# Editing a nanobody against a bacterial carrier domain

The target is a carrier domain-containing protein from bacteria. Its binding site is largely helical, with a hydrophobic patch beside a run of acidic residues.

Target sequence: MYQDKLRELLSKHGKLSVDAHGLETESDLYEAGLTSLTTVNLMLAIEDEFDVEFSDSMLSRKTFQSIGALCDALEELLD

Starting nanobody: QVKLQQSGGGLVQPGGSLRLSCAASESISYRYFMGWYRQAPGNQRELVATISNGGWALYADSVKGRFTISRDNAKNTVYLQMNNLEPGDTAVYYCNLFLILSRRNHEDYWGQGTQVTVSS

Folding the sequences together gives this model.
Amino acid sequence: MYQDKLRELLSKHGKLSVDAHGLETESDLYEAGLTSLTTVNLMLAIEDEFDVEFSDSMLSRKTFQSIGALCDALEELLD
Amino acid sequence: QVKLQQSGGGLVQPGGSLRLSCAASESISYRYFMGWYRQAPGNQRELVATISNGGWALYADSVKGRFTISRDNAKNTVYLQMNNLEPGDTAVYYCNLFLILSRRNHEDYWGQGTQVTVSS
Repeated sequence: MYQDKLRELLSKHGKLSVDAHGLETESDLYEAGLTSLTTVNLMLAIEDEFDVEFSDSMLSRKTFQSIGALCDALEELLD
Repeated sequence: QVKLQQSGGGLVQPGGSLRLSCAASESISYRYFMGWYRQAPGNQRELVATISNGGWALYADSVKGRFTISRDNAKNTVYLQMNNLEPGDTAVYYCNLFLILSRRNHEDYWGQGTQVTVSS
């Protein structure tokens, strides 16, 4: 459900070295080319797309480590 | 308008340490990231380290393990401790404040820059 939109946002904002639509759900996004700067940009894009705000405790490298981790965070924020 | 006052910097030998600081002119009620970018001659300005108002620190891969960013909320100040400096760290370091006014409205504020030179 969230994966298609997350892959779209990764394509637009992540500046990855690989096609985000071909990444496995548990692939390490930082190995795929996510940087500290593009992490911040992706965070803002996700918040805008899903009308949510990551909590301080959610803001961590683990949350942005994979598409699966981002899905888990969104499930918690959206119920 | 928020103003950023930088201090620190200078000339240091390889392997040495420096501490940069950057103070905001007023307390900030919005979400933000505050930290440093650097620019060497002929290169684009690049993120070095930044820290959120909630304490989430982010680093460029080239400085991980050597640089530490921290903040003192009471003084509206962030610090960059730079250890084990290398000639490749030579650059002008600019304090940056990235204000998140809303999901779609963000502003950048920049300090005046300070030179860091690592030379034997």

All structures and outcomes here are model predictions, and experiments could show something different. Numbering is sequential along each chain and follows no antibody scheme.

The target's hydrophobic patch includes Val40, Met43 and Leu44, and its acidic edge includes Glu47, Asp48, Asp51, Glu53 and Asp56. Each round makes one edit to the parent, the best design so far, and the variant takes over only if it ranks higher.

## Round 1: tyrosine in place of Arg103

The binder's Arg103, in CDR3, rests against target Asp48 and forms a salt bridge with Asp51. What happens with tyrosine here?

The variant ranks about level with the parent, which stays. Tyrosine lies against Glu47 and Asp48 and hydrogen-bonds to Asp51, perhaps making up for the lost charge pair.

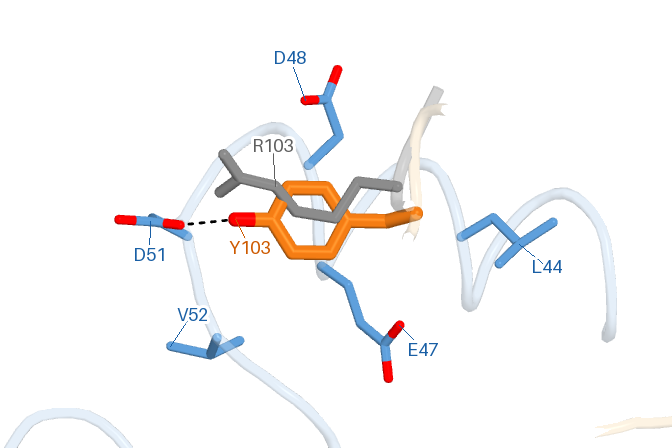
Arg103 (old side chain, gray) and tyrosine (new, orange), with target residues including Glu47, Asp48 and Asp51 in blue. Here and below, any dashes link polar atoms that lie close in one sampled model; the description keeps to bonds found in a majority of the models.

## Round 2: isoleucine in place of Phe33

The binder's Phe33, in CDR1, covers target Val40 and Met43. How does isoleucine compare?

It scores far below the parent. The complex cannot be modelled reliably, so there are no new contacts to read. A shorter, branched side chain probably cannot cover the patch as the ring does.

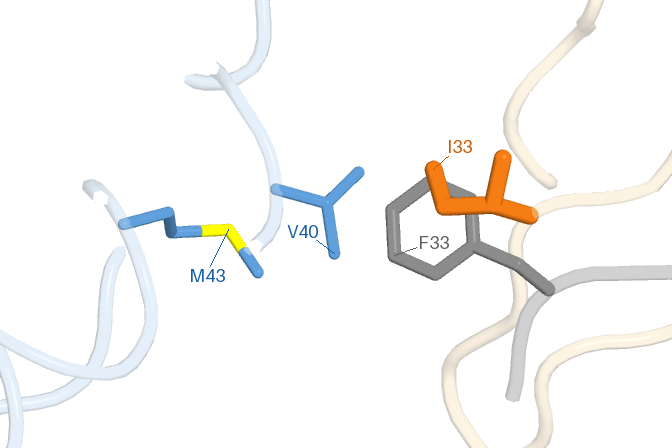
Isoleucine in place of Phe33, with target Val40 and Met43.

## Round 3: serine in place of Asn53

The binder's Asn53, in CDR2, has no consistent contact with the target. What does the smaller serine do?

Predicted binding is essentially unchanged, and the parent stays. Serine hydrogen-bonds to target Asp56, while binder Arg31 bonds to the target's Phe54 backbone and binder Trp56 reaches target Arg61. Losses may cancel these gains: Arg31's salt bridge to target Glu53 goes, as do the contacts of binder Ile100 and Arg103 with target Leu44 and Asp48, respectively.

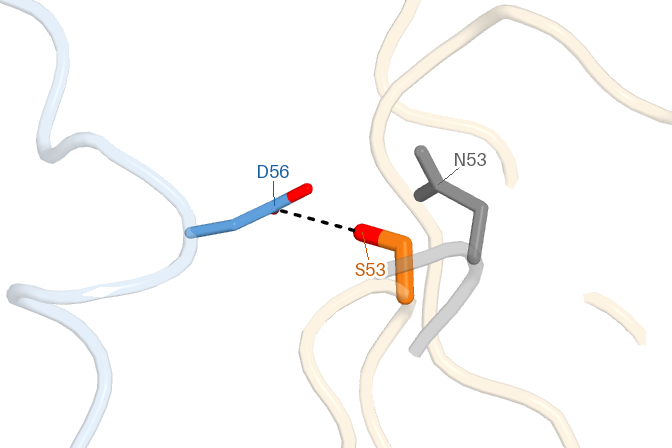
Serine in place of Asn53, with target Asp56.

## Round 4: tyrosine in place of Arg31

The binder's Arg31, in CDR1, forms salt bridges with target Glu47 and Glu53. How does tyrosine fare between them?

It ranks far lower, and the binder's placement becomes uncertain. A neutral hydroxyl is likely a poor substitute for a positive group that serves both carboxylates.

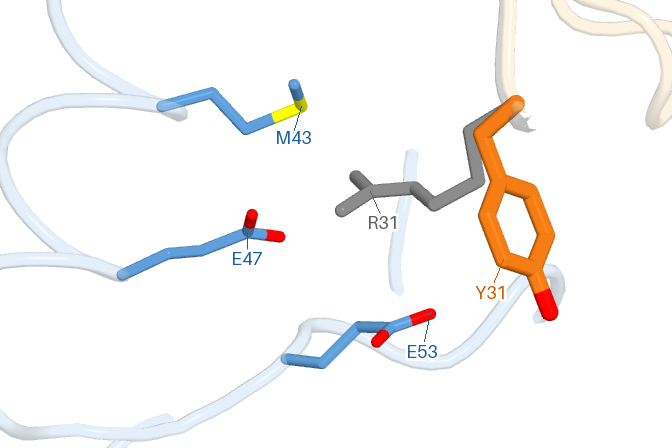
Tyrosine in place of Arg31, overlaid on the parent's pose, with target Met43, Glu47 and Glu53.

## Round 5: histidine in place of Leu58

The binder's Leu58, in CDR2, only grazes target Ser36 and Val40. Does histidine make a difference?

The edit is predicted to diminish binding sharply and yields no dependable complex. Leucine's light contacts do not explain so large an effect, though a polar ring may fit badly beside Val40.

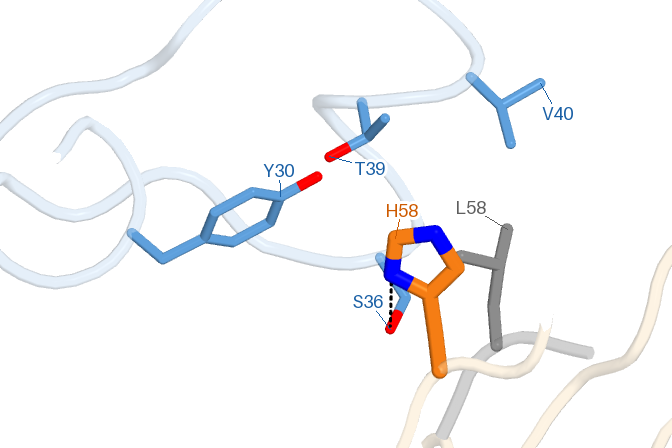
Histidine in place of Leu58, with target Tyr30, Ser36, Thr39 and Val40.

## Round 6: leucine in place of Phe98

The binder's Phe98, in CDR3, presses against target Val40 and Leu44. What follows when it becomes leucine?

The variant ranks higher and becomes the parent. Leucine only brushes those residues, and binder Trp56 gains contact with target Arg61. Less bulk may let the surfaces settle together while keeping the spot hydrophobic.

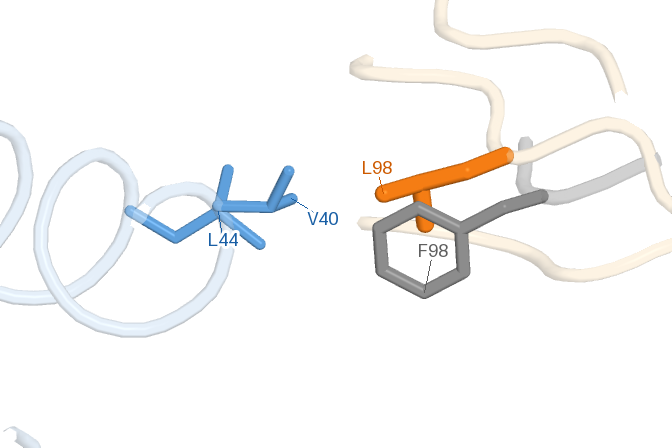
Leucine in place of Phe98, with target Val40 and Leu44.

## Round 7: threonine in place of Ile100

The binder's Ile100, in CDR3, leans on target Leu44. How does threonine, similarly branched, compare?

It scores far below the parent. Threonine still meets Leu44, but binder Arg31 loses its packing and salt bridge with target Glu53 and gains a hydrogen bond to the Phe54 backbone. Round 3 tolerates a similar shift, so the likelier cost is a smaller, more polar group against Leu44.

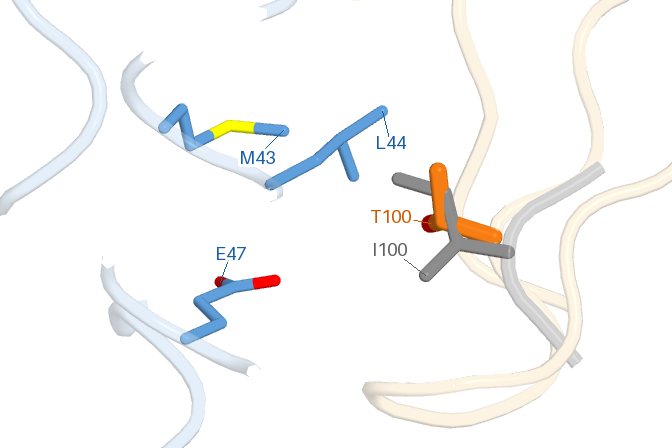
Threonine in place of Ile100, with target Met43, Leu44 and Glu47.

## Round 8: glutamate in place of Phe33

The binder's Phe33 still sits on target Val40 and Met43. What does glutamate do there?

It ranks far lower, with no trustworthy pose. Burying a charge against hydrophobic residues is probably costly, on top of losing the ring.

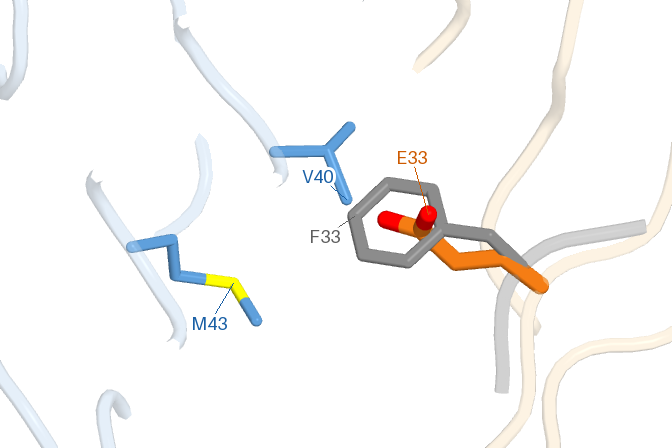
Glutamate in place of Phe33, overlaid on the parent's pose, with target Val40 and Met43.

## Round 9: tyrosine in place of Arg104

The binder's Arg104, in CDR3, lies against target Asp48 and forms a salt bridge with it. How does tyrosine rank?

It falls far below the parent. Tyrosine keeps touching Asp48 and hydrogen-bonds to target Asp51, but this apparently cannot replace a positive charge beside the acidic edge.

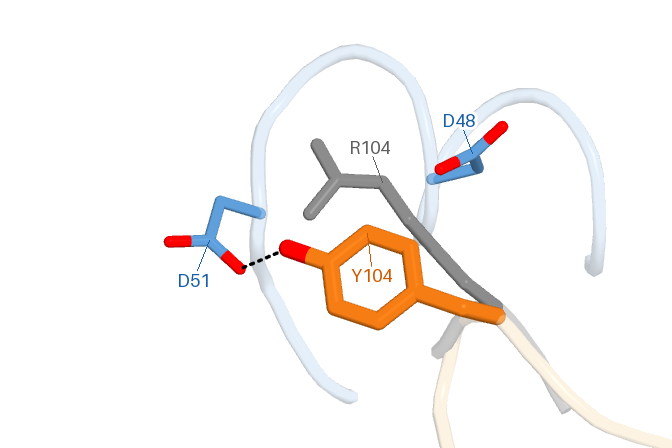
Tyrosine in place of Arg104, with target Asp48 and Asp51.

## Round 10: proline in place of Trp56

The binder's Trp56, in CDR2, spans target Thr39, Leu59, Ser60, Arg61 and Phe64. What is the effect of proline?

It is predicted to diminish binding greatly, and no reliable complex emerges. Proline likely leaves the indole's space unfilled and may also distort the loop.

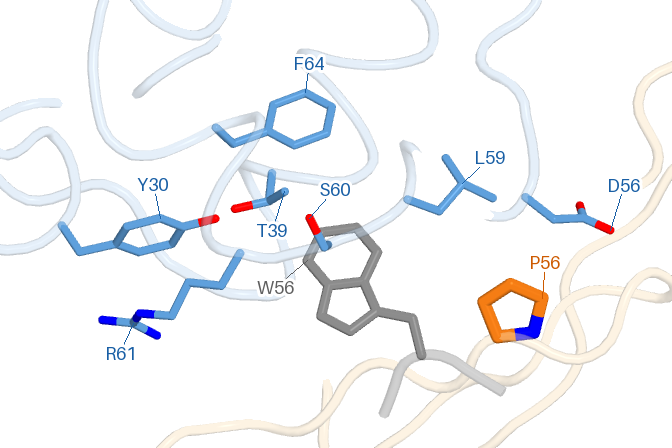
Proline in place of Trp56, with target residues including Thr39, Leu59 and Phe64.

## Round 11: tyrosine in place of Arg103, alongside Leu98

In the present parent, binder Arg103 touches target Glu47, Asp48 and Asp51, with a salt bridge to Asp51. How does tyrosine fare in this setting?

This time it ranks lower. Tyrosine touches the same residues and hydrogen-bonds to Asp51, while binder Trp56 loses target Arg61. Since arginine already reaches Glu47 here, the ring may add nothing to offset the lost charge.

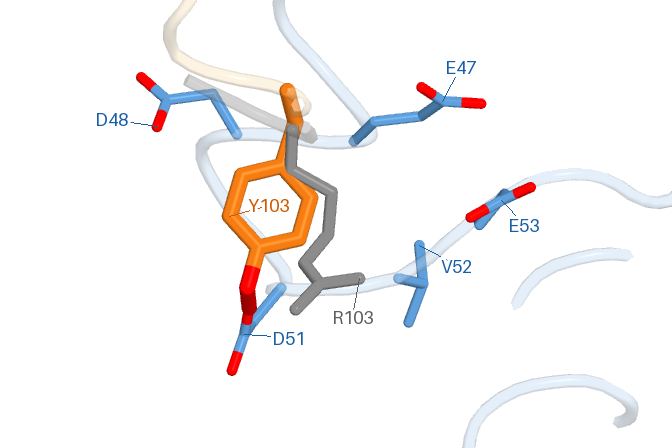
Tyrosine in place of Arg103, with target residues including Glu47, Asp48 and Asp51.

## Round 12: glutamate in place of Asn53

In this parent, binder Asn53 hydrogen-bonds to target Asp56. What does glutamate bring?

The variant scores below the parent. The new carboxylate sits close to Asp56, and repulsion would explain why glutamate costs something where neutral serine does not.

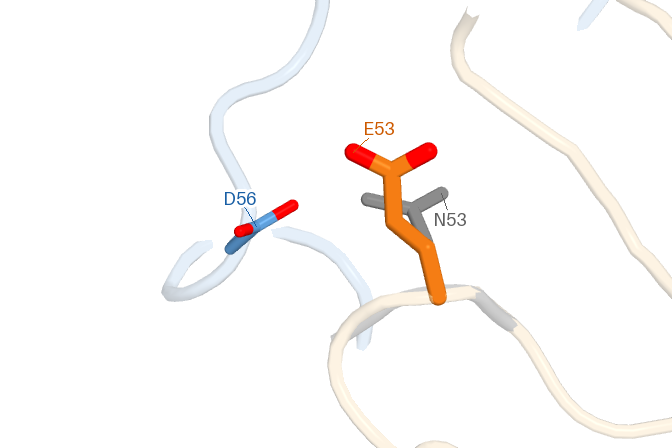
Glutamate in place of Asn53, with target Asp56.

## Round 13: phenylalanine in place of Arg31

The binder's Arg31 still pairs with target Glu47 and Glu53. Where does phenylalanine leave the design?

It ranks far lower, without a credible pose. Both aromatic replacements fare alike, which suggests that these glutamates call for a positive partner.

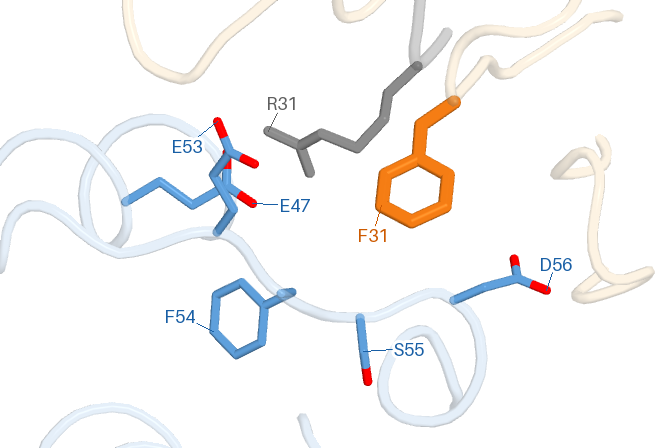
Phenylalanine in place of Arg31, with target residues including Glu47 and Glu53.

## Round 14: glycine in place of Ser102

The binder's Ser102, in CDR3, makes no lasting contact with the target. What happens when glycine removes its side chain?

The edit is predicted to boost binding and is carried forward. Glycine has no steady contact either, but its neighbors regroup around target Asp48. Binder Arg103 hydrogen-bonds to that residue's backbone, while His106 and the backbone of Arg104 also bond to Asp48. Arg104's salt bridge is lost, as is binder Trp56's contact with target Arg61. Glycine's backbone freedom plausibly permits the new arrangement.

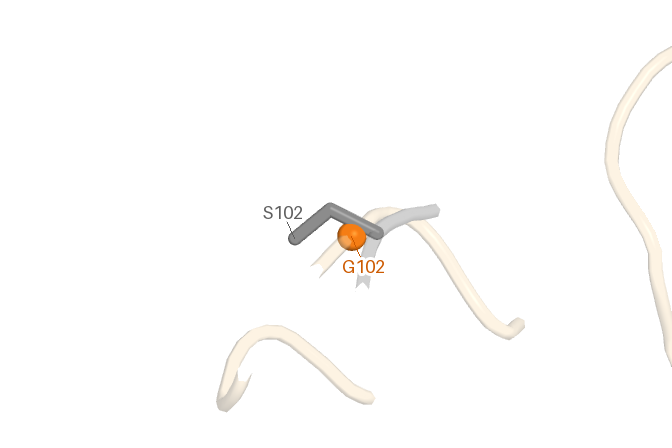
Glycine in place of Ser102, with no target residue near enough to draw.

## Round 15: isoleucine in place of Phe33, alongside Leu98 and Gly102

With CDR3 edited, binder Phe33 continues to cover target Val40 and Met43. How does isoleucine compare now?

Again it scores far below the parent and cannot be placed with confidence. The preference for the ring seems to survive both CDR3 edits.

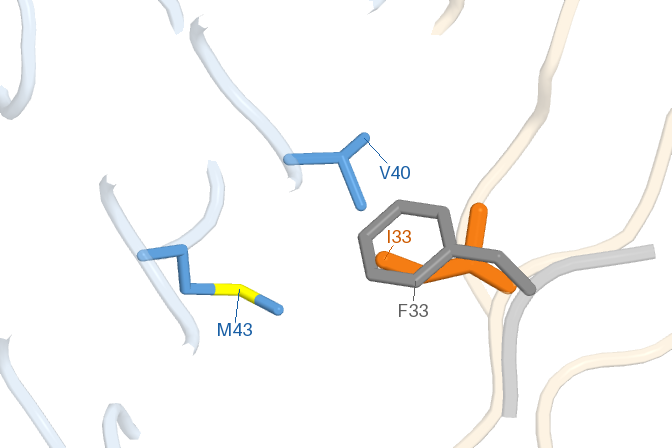
Isoleucine in place of Phe33, with target Val40 and Met43.

## Round 16: threonine in place of Leu98

The binder's Leu98 makes only light contact with target Val40 and Leu44. What comes of a still smaller side chain, threonine?

The variant ranks far lower. Threonine has no consistent target contact, and binder His106 loses its hydrogen bond to target Asp48, although Arg104 regains its salt bridge there. The position probably suits a medium hydrophobic residue, with phenylalanine too bulky and threonine too small or polar.

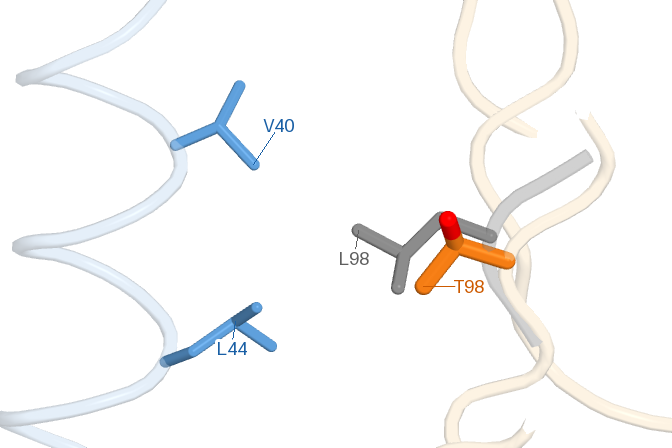
Threonine in place of Leu98, with target Val40 and Leu44.

## The design with Leu98 and Gly102

The best design carries leucine in place of Phe98 and glycine in place of Ser102. It ranks far above the start, and its interface is predicted with confidence.

Final sequence: QVKLQQSGGGLVQPGGSLRLSCAASESISYRYFMGWYRQAPGNQRELVATISNGGWALYADSVKGRFTISRDNAKNTVYLQMNNLEPGDTAVYYCNLLLILGRRNHEDYWGQGTQVTVSS

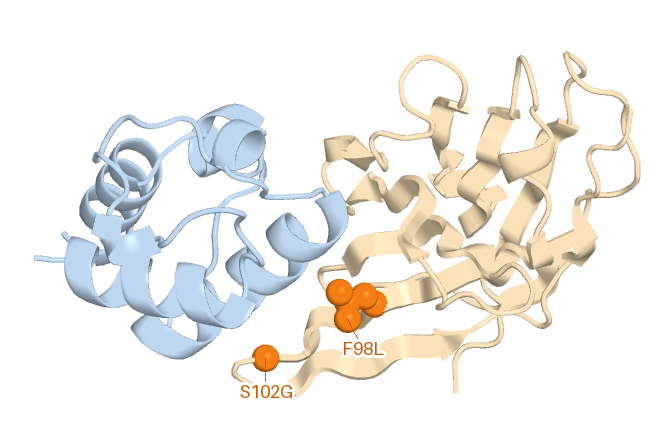
The final complex, with the target pale blue, the binder pale orange and the edited positions as orange spheres.

## What this target wants

The predictions favor hydrophobic cover for the target's nonpolar surface: binder Phe33 over Val40 and Met43, Ile100 against Leu44, and the broad Trp56 beside Leu59 and Phe64. Leucine is preferred at binder positions 58 and 98, despite its light contacts.

Along the acidic edge, they favor arginine at binder position 31 for Glu47 and Glu53, at 104 beside Asp48 and, less strongly, at 103 for Asp51. Glycine at 102 appears to help CDR3, including His106, hydrogen-bond to target Asp48.

They argue against trading those arginines for aromatic rings, removing the rings at binder positions 33 and 56, putting polar residues at 58, 98 or 100, and facing target Asp56 with a negative charge at binder position 53.